# Fitting a nanobody to an I42 family protease inhibitor

The surface covered by this nanobody lay on a protease inhibitor I42 family protein from Cyanophyceae. It consisted mostly of β-strands, with contributions from a helix and a loop, and it mixed aliphatic and aromatic side chains with acidic ones. All structures and outcomes described here were computed, and none was measured.

Target sequence: MSEITLTQADNGRTIDIWVGDRLDVNLRENPTTGFQWGIDQNNDEVLRVEGAEYISPTTSPIGGAGQRTFTFIGQQSGTAELRLKLWREWQGESSVVERFTVTIQVHD

Starting nanobody: EVQLVESGGGVVQPGGSLRLSCVASRISFRHNDHAWYRQTPGNQRDWLATIKPGDGIGYADSVKGRFTVSRDNAKNTVYLQMNSLRPEDTALYYCRDVILDYWGQGTLVTVSS

Predicted complex (target, then binder):
Amino acid sequence: MSEITLTQADNGRTIDIWVGDRLDVNLRENPTTGFQWGIDQNNDEVLRVEGAEYISPTTSPIGGAGQRTFTFIGQQSGTAELRLKLWREWQGESSVVERFTVTIQVHD
Amino acid sequence: EVQLVESGGGVVQPGGSLRLSCVASRISFRHNDHAWYRQTPGNQRDWLATIKPGDGIGYADSVKGRFTVSRDNAKNTVYLQMNSLRPEDTALYYCRDVILDYWGQGTLVTVSS
């Protein structure tokens, strides 16, 4: 079991992991704007989501961003196109202001 | 696996009240936005209310003043208190983890005389 961590710099990449590997996706999120990251598309059979956690900055100046971390486990060999979006869900899809997309290839 | 389970639906007369519950397993409502939606036979899910971590709450205009969302983090449960129910509130009611995009199976509310 390995741990892999992605950030916004990995947007658009193809990432290879093994079944049982842990994948964390760490994205900046600024709660003062009302926008939050959410899953737009994933193949749960291949890449199982374990959770998402927001960690606010403890010492950042006003306007500092916190971090949203999505955690996944490689569930089954195959390919998952993981798409995340930064939006206000009550305003619907037209509110999306940023996207994060990676292709995850899970090997057994 | 993550599961959201709604309960509390039923048949009620106009002007009546119901309280819906949504219990989650394997995730904590404490850290994610959670929302209530409803769906009528037109096959469209309409947003009703969202409760954010901390104390942020928003409501759709159609239910503001009549519906109240709340959370009990110790029970990992979100509630929707529905008062002054009208026949047009008849629908299948869903809770959703907005961050992870998980939905419950829904609980039916019927408002009729």

Numbering runs sequentially along each chain rather than by an antibody scheme, and residues belong to the binder unless marked as the target's.

At the start, CDR3 lay against the strands. I99 formed a backbone-to-backbone hydrogen bond with target I39 and touched target Q36 and F70. L100 rested on target G51 and F70, and Y102 on target V49. At the helix, T50 hydrogen-bonded to target E89, V98 leaned on the same glutamate, and W47 and K52 met target W90. D33 hydrogen-bonded to target Q36 but sat near the like charge of target E89.

Each trial was made from, and compared with, the best design so far, called the parent.

## Trial 1: H to R at position 31, K to R at position 52

Predicted affinity was essentially unchanged, and the parent was kept. In CDR1, R31 formed a salt bridge with target E53, which H31 had only grazed. In CDR2, R52 gave up the lysine's packing against target W90. Gains and losses may have cancelled.

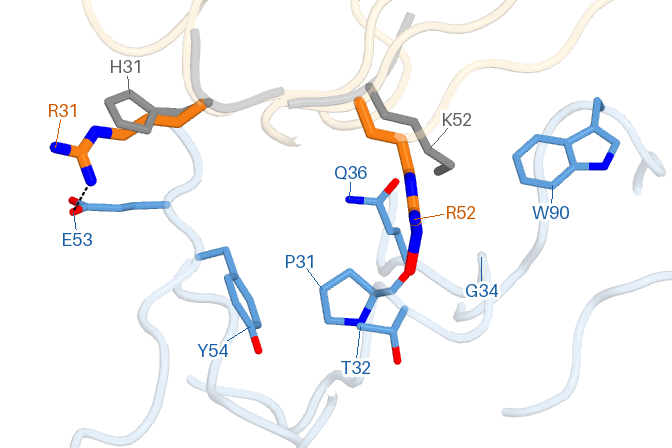
H to R at 31 and K to R at 52, with old side chains gray, new ones orange, and target residues including E53 and W90 blue. Throughout, dashed lines are the polar contacts of just the one model drawn; the description keeps to bonds found in a majority of the models.

## Trial 2: A to K at position 35, V to N at position 98

The calculation disfavored this pair. A35 in CDR1 had made no steady contact, while V98 had lain against target E89. The variant could not be placed reliably, so there were no new contacts to explain the result.

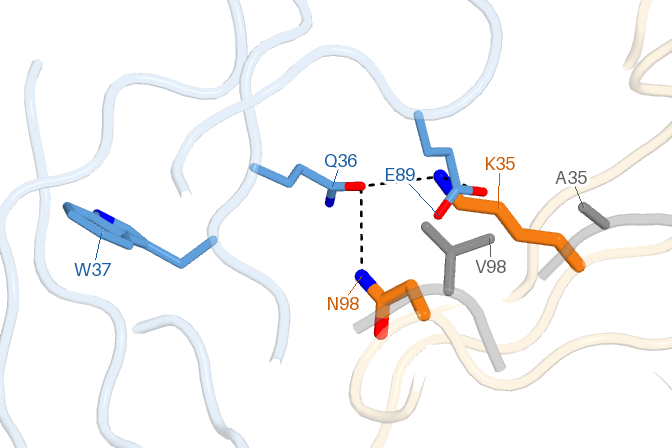
A to K at 35 and V to N at 98, with target Q36, W37 and E89.

## Trial 3: L to F at position 100, D to N at position 101

Predicted affinity rose, and this design became the parent. F100 covered target V49, G51 and A52, whereas leucine had met target G51 and F70. D101 had only brushed target I39, but N101 hydrogen-bonded to the backbone of target I39 and D40. An amide can donate hydrogen bonds where a carboxylate cannot, which may suit exposed backbone, although the substitutions were not tested separately.

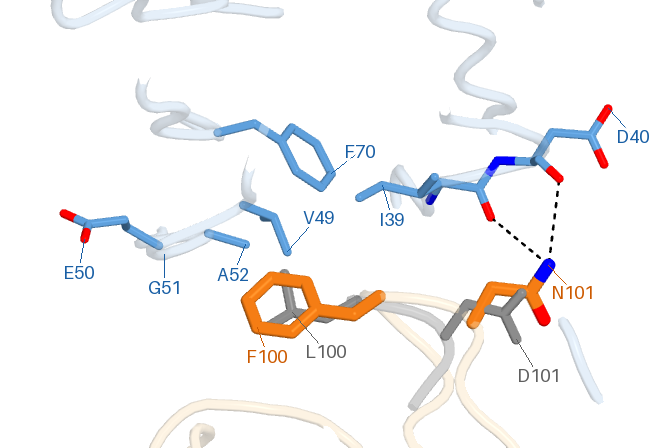
L to F at 100 and D to N at 101, with target I39, D40, V49, G51 and A52.

## Trial 4: F to Y at position 100, Y to M at position 102

This variant was far inferior by the score. It added a hydroxyl to the ring lying on the target's strand and removed the tyrosine that had touched target V49 and hydrogen-bonded to target D44. No dependable binding mode emerged, and either change could have been responsible.

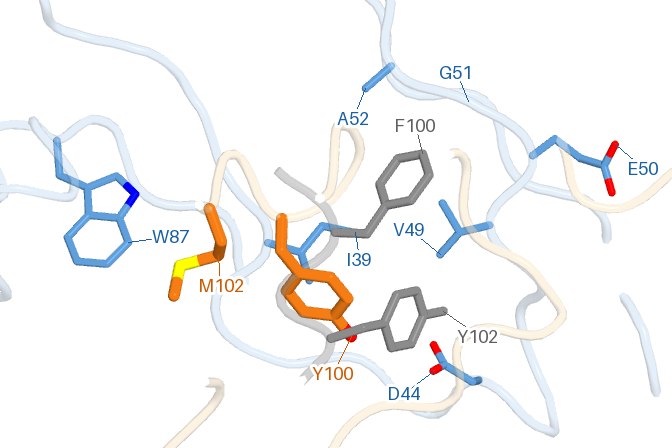
F to Y at 100 and Y to M at 102, with target D44, V49, G51 and A52.

## Trial 5: A to G at position 35, F to L at position 100

The calculation had no real preference, so the parent stayed. Glycine, like alanine, scarcely reached target E89. L100 contacted target V49, G51 and F70, trading the ring's contact with target A52 for the last of these. Leucine thus seemed about as suitable as phenylalanine, which indirectly suggested that N101 had mattered more in trial 3.

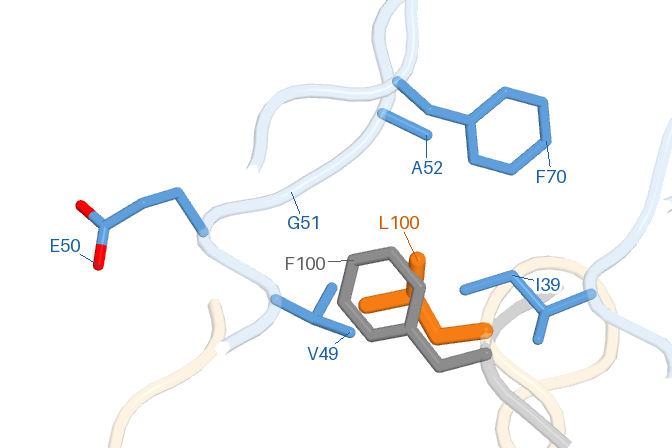
F to L at 100, with target V49, G51, A52 and F70.

## Trial 6: T to A at position 50, F to W at position 100

Predicted affinity fell sharply. Alanine lacks the hydroxyl with which T50 in CDR2 could hydrogen-bond to target E89, and tryptophan may have been too large for the patch around target G51. Without a trustworthy model of the complex, neither explanation could be checked.

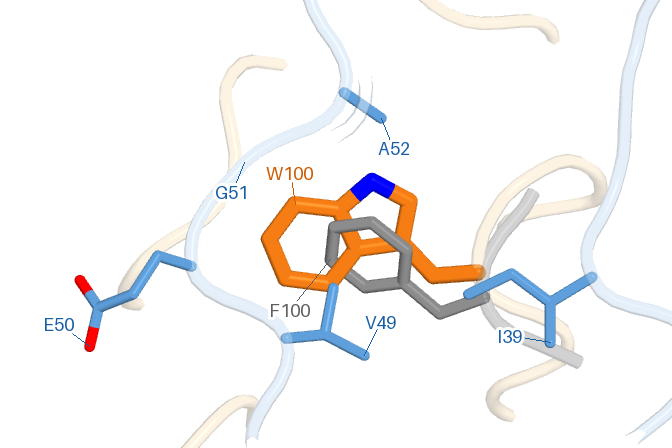
F to W at 100, with target V49, G51 and A52.

## Trial 7: I to M at position 99, F to Y at position 100

These substitutions were strongly disfavored by the calculation. The β-branched I99, which had paired with the backbone of target I39 and touched target F70, became a longer, more flexible residue. The new contacts were uncertain, but tyrosine at 100 had now accompanied two large losses.

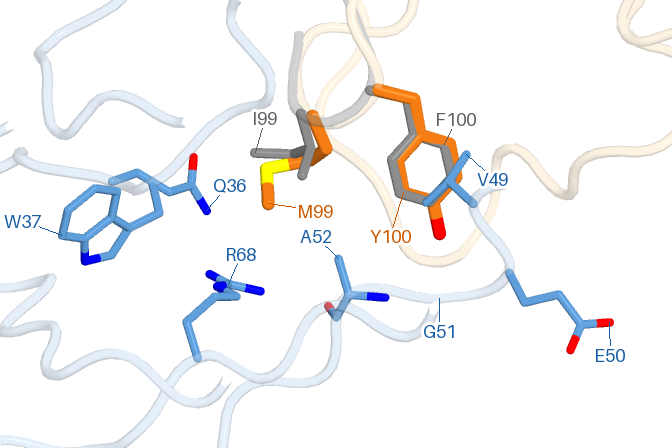
I to M at 99 and F to Y at 100, with target Q36, W37, V49 and G51.

## Trial 8: I to T at position 99, F to L at position 100, N to G at position 101

By the score, the result was far inferior, and it had no reliable placement. Leucine at 100 had been tolerated before, so suspicion fell on its neighbors. Threonine offered less nonpolar surface to target F70, while glycine removed the amide beside target I39 and D40 and may have loosened the loop.

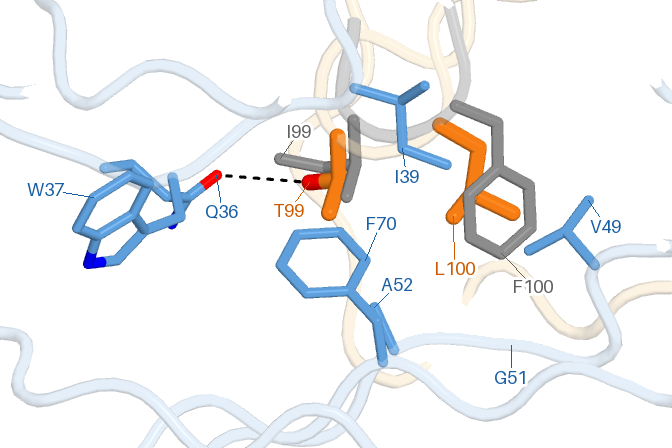
I to T at 99 and F to L at 100, with target I39, V49, G51 and F70.

## Trial 9: K to L at position 52, G to K at position 58

The calculation favored this CDR2 pair, and both substitutions were carried forward. In the parent, K52 had only skimmed target Q36 and W90, and G58 had made no steady contact. Both L52 and K58 packed against target W90. Leucine and the methylene chain of lysine can each cover part of an indole ring, a plausible shared source of the gain.

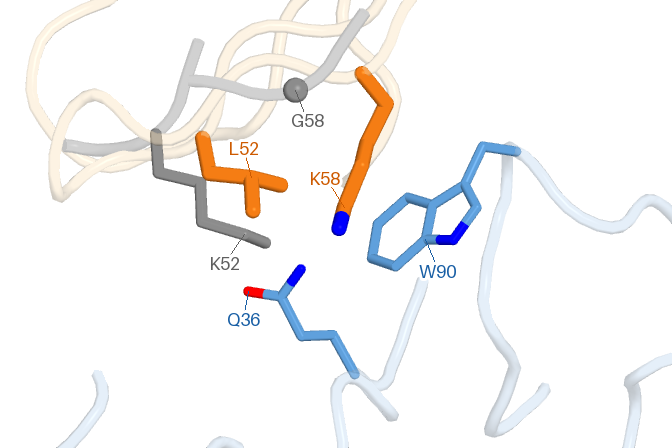
K to L at 52 and G to K at 58, with target Q36 and W90.

## Trial 10: A to I at position 35, R to Q at position 96

A steep fall in predicted affinity followed, and no credible complex was obtained. A35 had made only glancing contact with target E89, as had R96 in CDR3 with target W87 and E89. Such light contacts did not explain so large a loss.

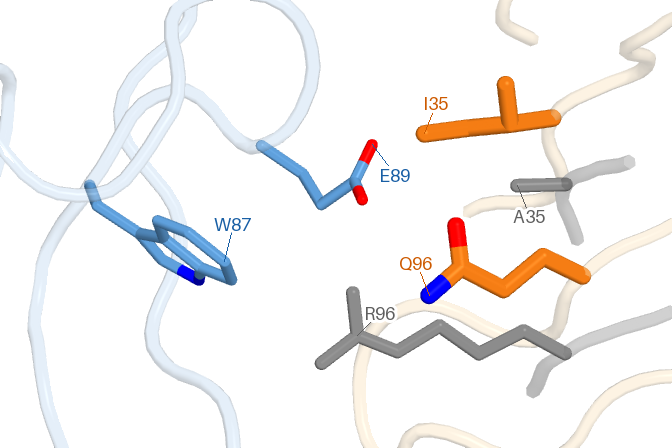
A to I at 35 and R to Q at 96, with target W87 and E89.

## Trial 11: R to N at position 96, Y to R at position 102

The calculation heavily disfavored this variant and left its binding mode unresolved. Y102 had rested on target D44 and V49, and although arginine might pair with an aspartate, nothing here supported that. Lost aromatic packing may have mattered, but so may R96, which had also been replaced in trial 10.

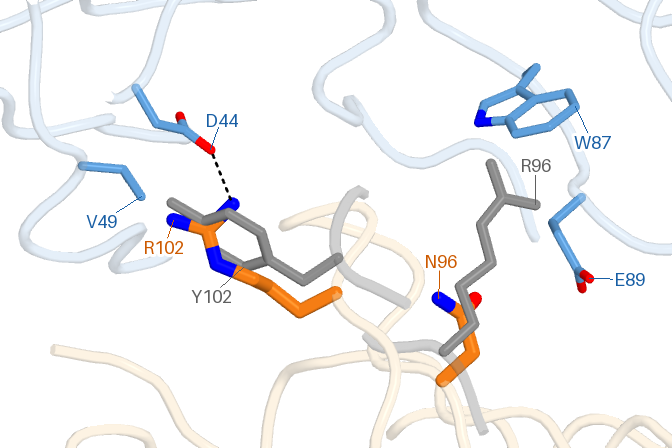
R to N at 96 and Y to R at 102, with target D44, V49, W87 and E89.

## Trial 12: F to Y at position 100, Y to H at position 102

Predicted affinity fell far below the parent's. Y100 kept the packing of F100 and added a hydrogen bond to the backbone of target A52, but H102 lost hold of target D44 and V49. Elsewhere, R96 gained a salt bridge with target E89 and H31 a backbone hydrogen bond to target R68, while the bonds from D33 to target Q36 and from N101 to target D40 disappeared. New polar contacts were evidently no guarantee of improvement.

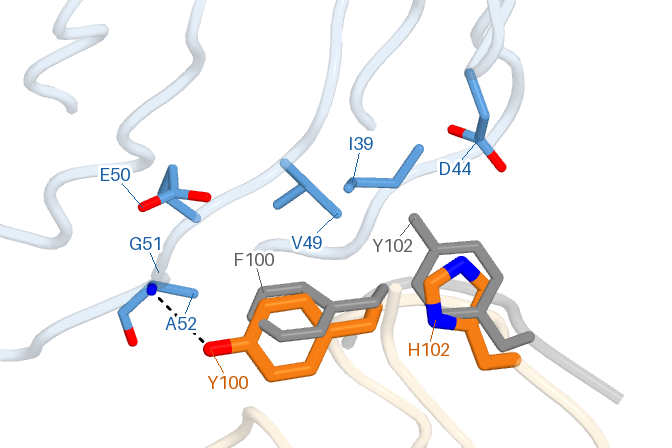
F to Y at 100 and Y to H at 102, with target D44, V49, G51 and A52.

## Trial 13: A to G at position 35, F to W at position 100

This design was much inferior by the score and could not be positioned with confidence. G35 had been tolerated in trial 5, so tryptophan was the likelier cause. As in trial 6, its double ring may not have fitted over target V49, G51 and A52.

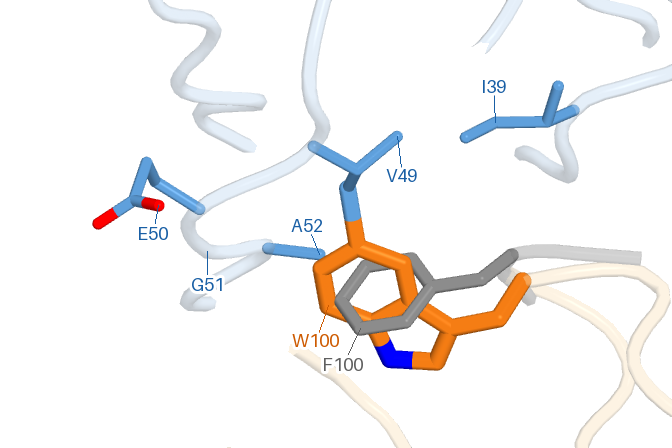
F to W at 100, with target I39, V49, G51 and A52.

## Trial 14: N to L at position 101, Y to F at position 102

Predicted affinity fell by a wide margin. Each substitution removed a polar group: the amide that had bonded to the backbone of target I39 and D40, and the hydroxyl of the ring beside target D44. This stretch probably needed hydrogen-bonding groups, though the variant's own contacts could not be established.

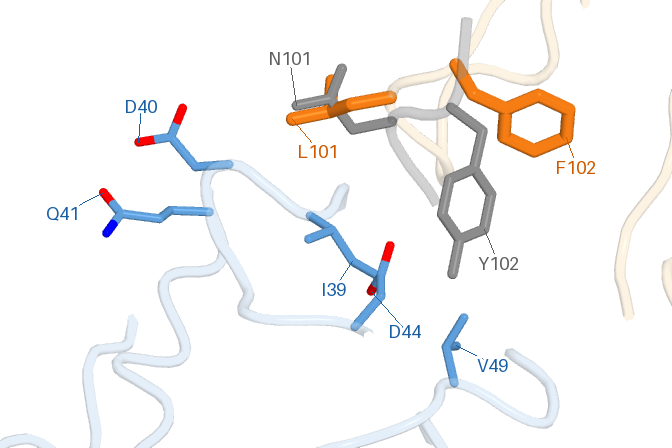
N to L at 101 and Y to F at 102, with target I39, D40, D44 and V49.

## Trial 15: I to T at position 99, F to L at position 100

The calculation strongly favored this design, which became the parent. T99 preserved the backbone bond with target I39 and the contact with target F70, and L100 settled on target G51 and F70. In CDR1, H31 now lay against target E53, hydrogen-bonded to the backbone of target Y54 and made a backbone hydrogen bond to target R68. The smaller CDR3 side chains may have let CDR1 seat more closely.

Trial 8 had included the same pair plus glycine at 101. The contrast pointed to the importance of N101, although the parents also differed at 52 and 58.

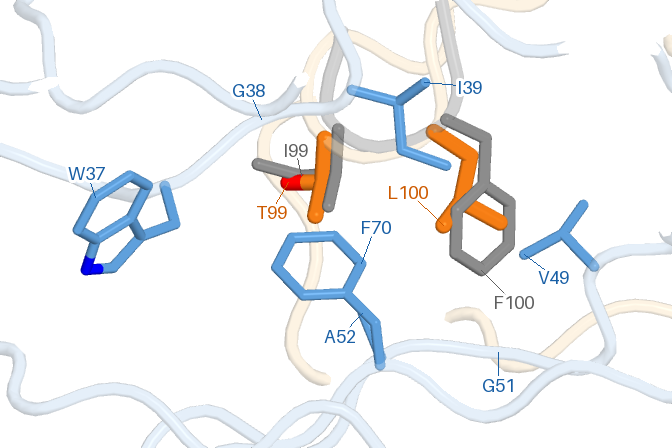
I to T at 99 and F to L at 100, with target W37, I39, G51 and F70.

## Trial 16: H to F at position 31, D to N at position 33, H to L at position 34

Predicted affinity rose, and all three CDR1 substitutions were kept. F31 lost the hydrogen bond to target Y54 but packed against both target E53 and Y54, retaining the backbone bond to target R68. N33 still hydrogen-bonded to target Q36, and L34, like H34, made no steady contact. Broader ring packing and one less negative charge near an acidic surface may both have helped, but no substitution was isolated.

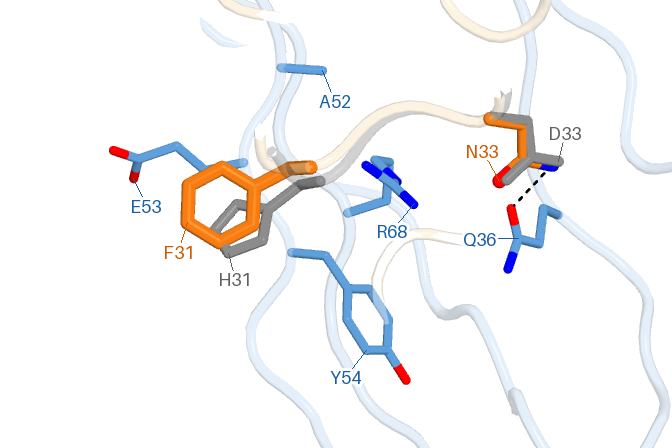
H to F at 31 and D to N at 33, with target Q36, E53, Y54 and R68.

## The final design

The design from trial 16 was the best overall, combining the substitutions of trials 3, 9, 15 and 16, with position 100 back at leucine. It was far superior to the start by the score, and its interface was predicted with confidence.

Final sequence: EVQLVESGGGVVQPGGSLRLSCVASRISFRFNNLAWYRQTPGNQRDWLATILPGDGIKYADSVKGRFTVSRDNAKNTVYLQMNSLRPEDTALYYCRDVTLNYWGQGTLVTVSS

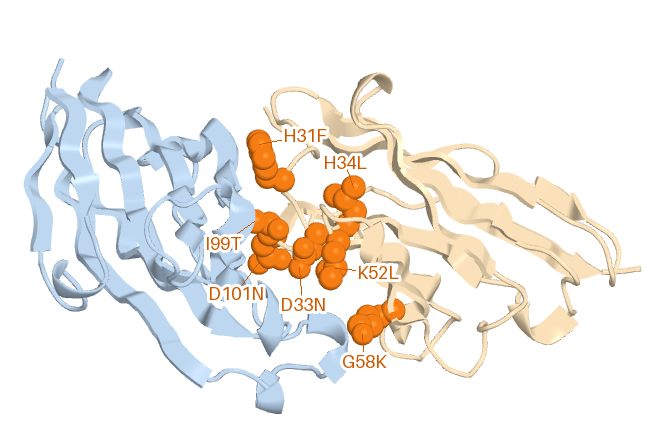
The final complex, with the target pale blue, the binder pale orange and side chains that differ from the start as orange spheres.

## What this target wants from a binder

Along the strands, the predictions favored a CDR3 that combined backbone recognition with modest bulk. T99 paired with target I39, L100 covered target V49, G51 and F70, the amide of N101 bonded to the target's backbone, and Y102 both touched and hydrogen-bonded to target D44. In CDR1, they favored an aromatic F31 against target E53 and Y54, together with a neutral N33 at target Q36.

At the helix, the preferred design surrounded target W90 with nonpolar surface from W47, T50, L52 and K58. Target E89 received hydrogen bonds from Y37 and T50, with V98 alongside.

The predictions argued against tyrosine or tryptophan at 100, larger residues at 35, and replacing R96, V98, N101 or Y102. Each of those changes came with another substitution, so these cautions remained inferences, firmest where a loss recurred with different partners.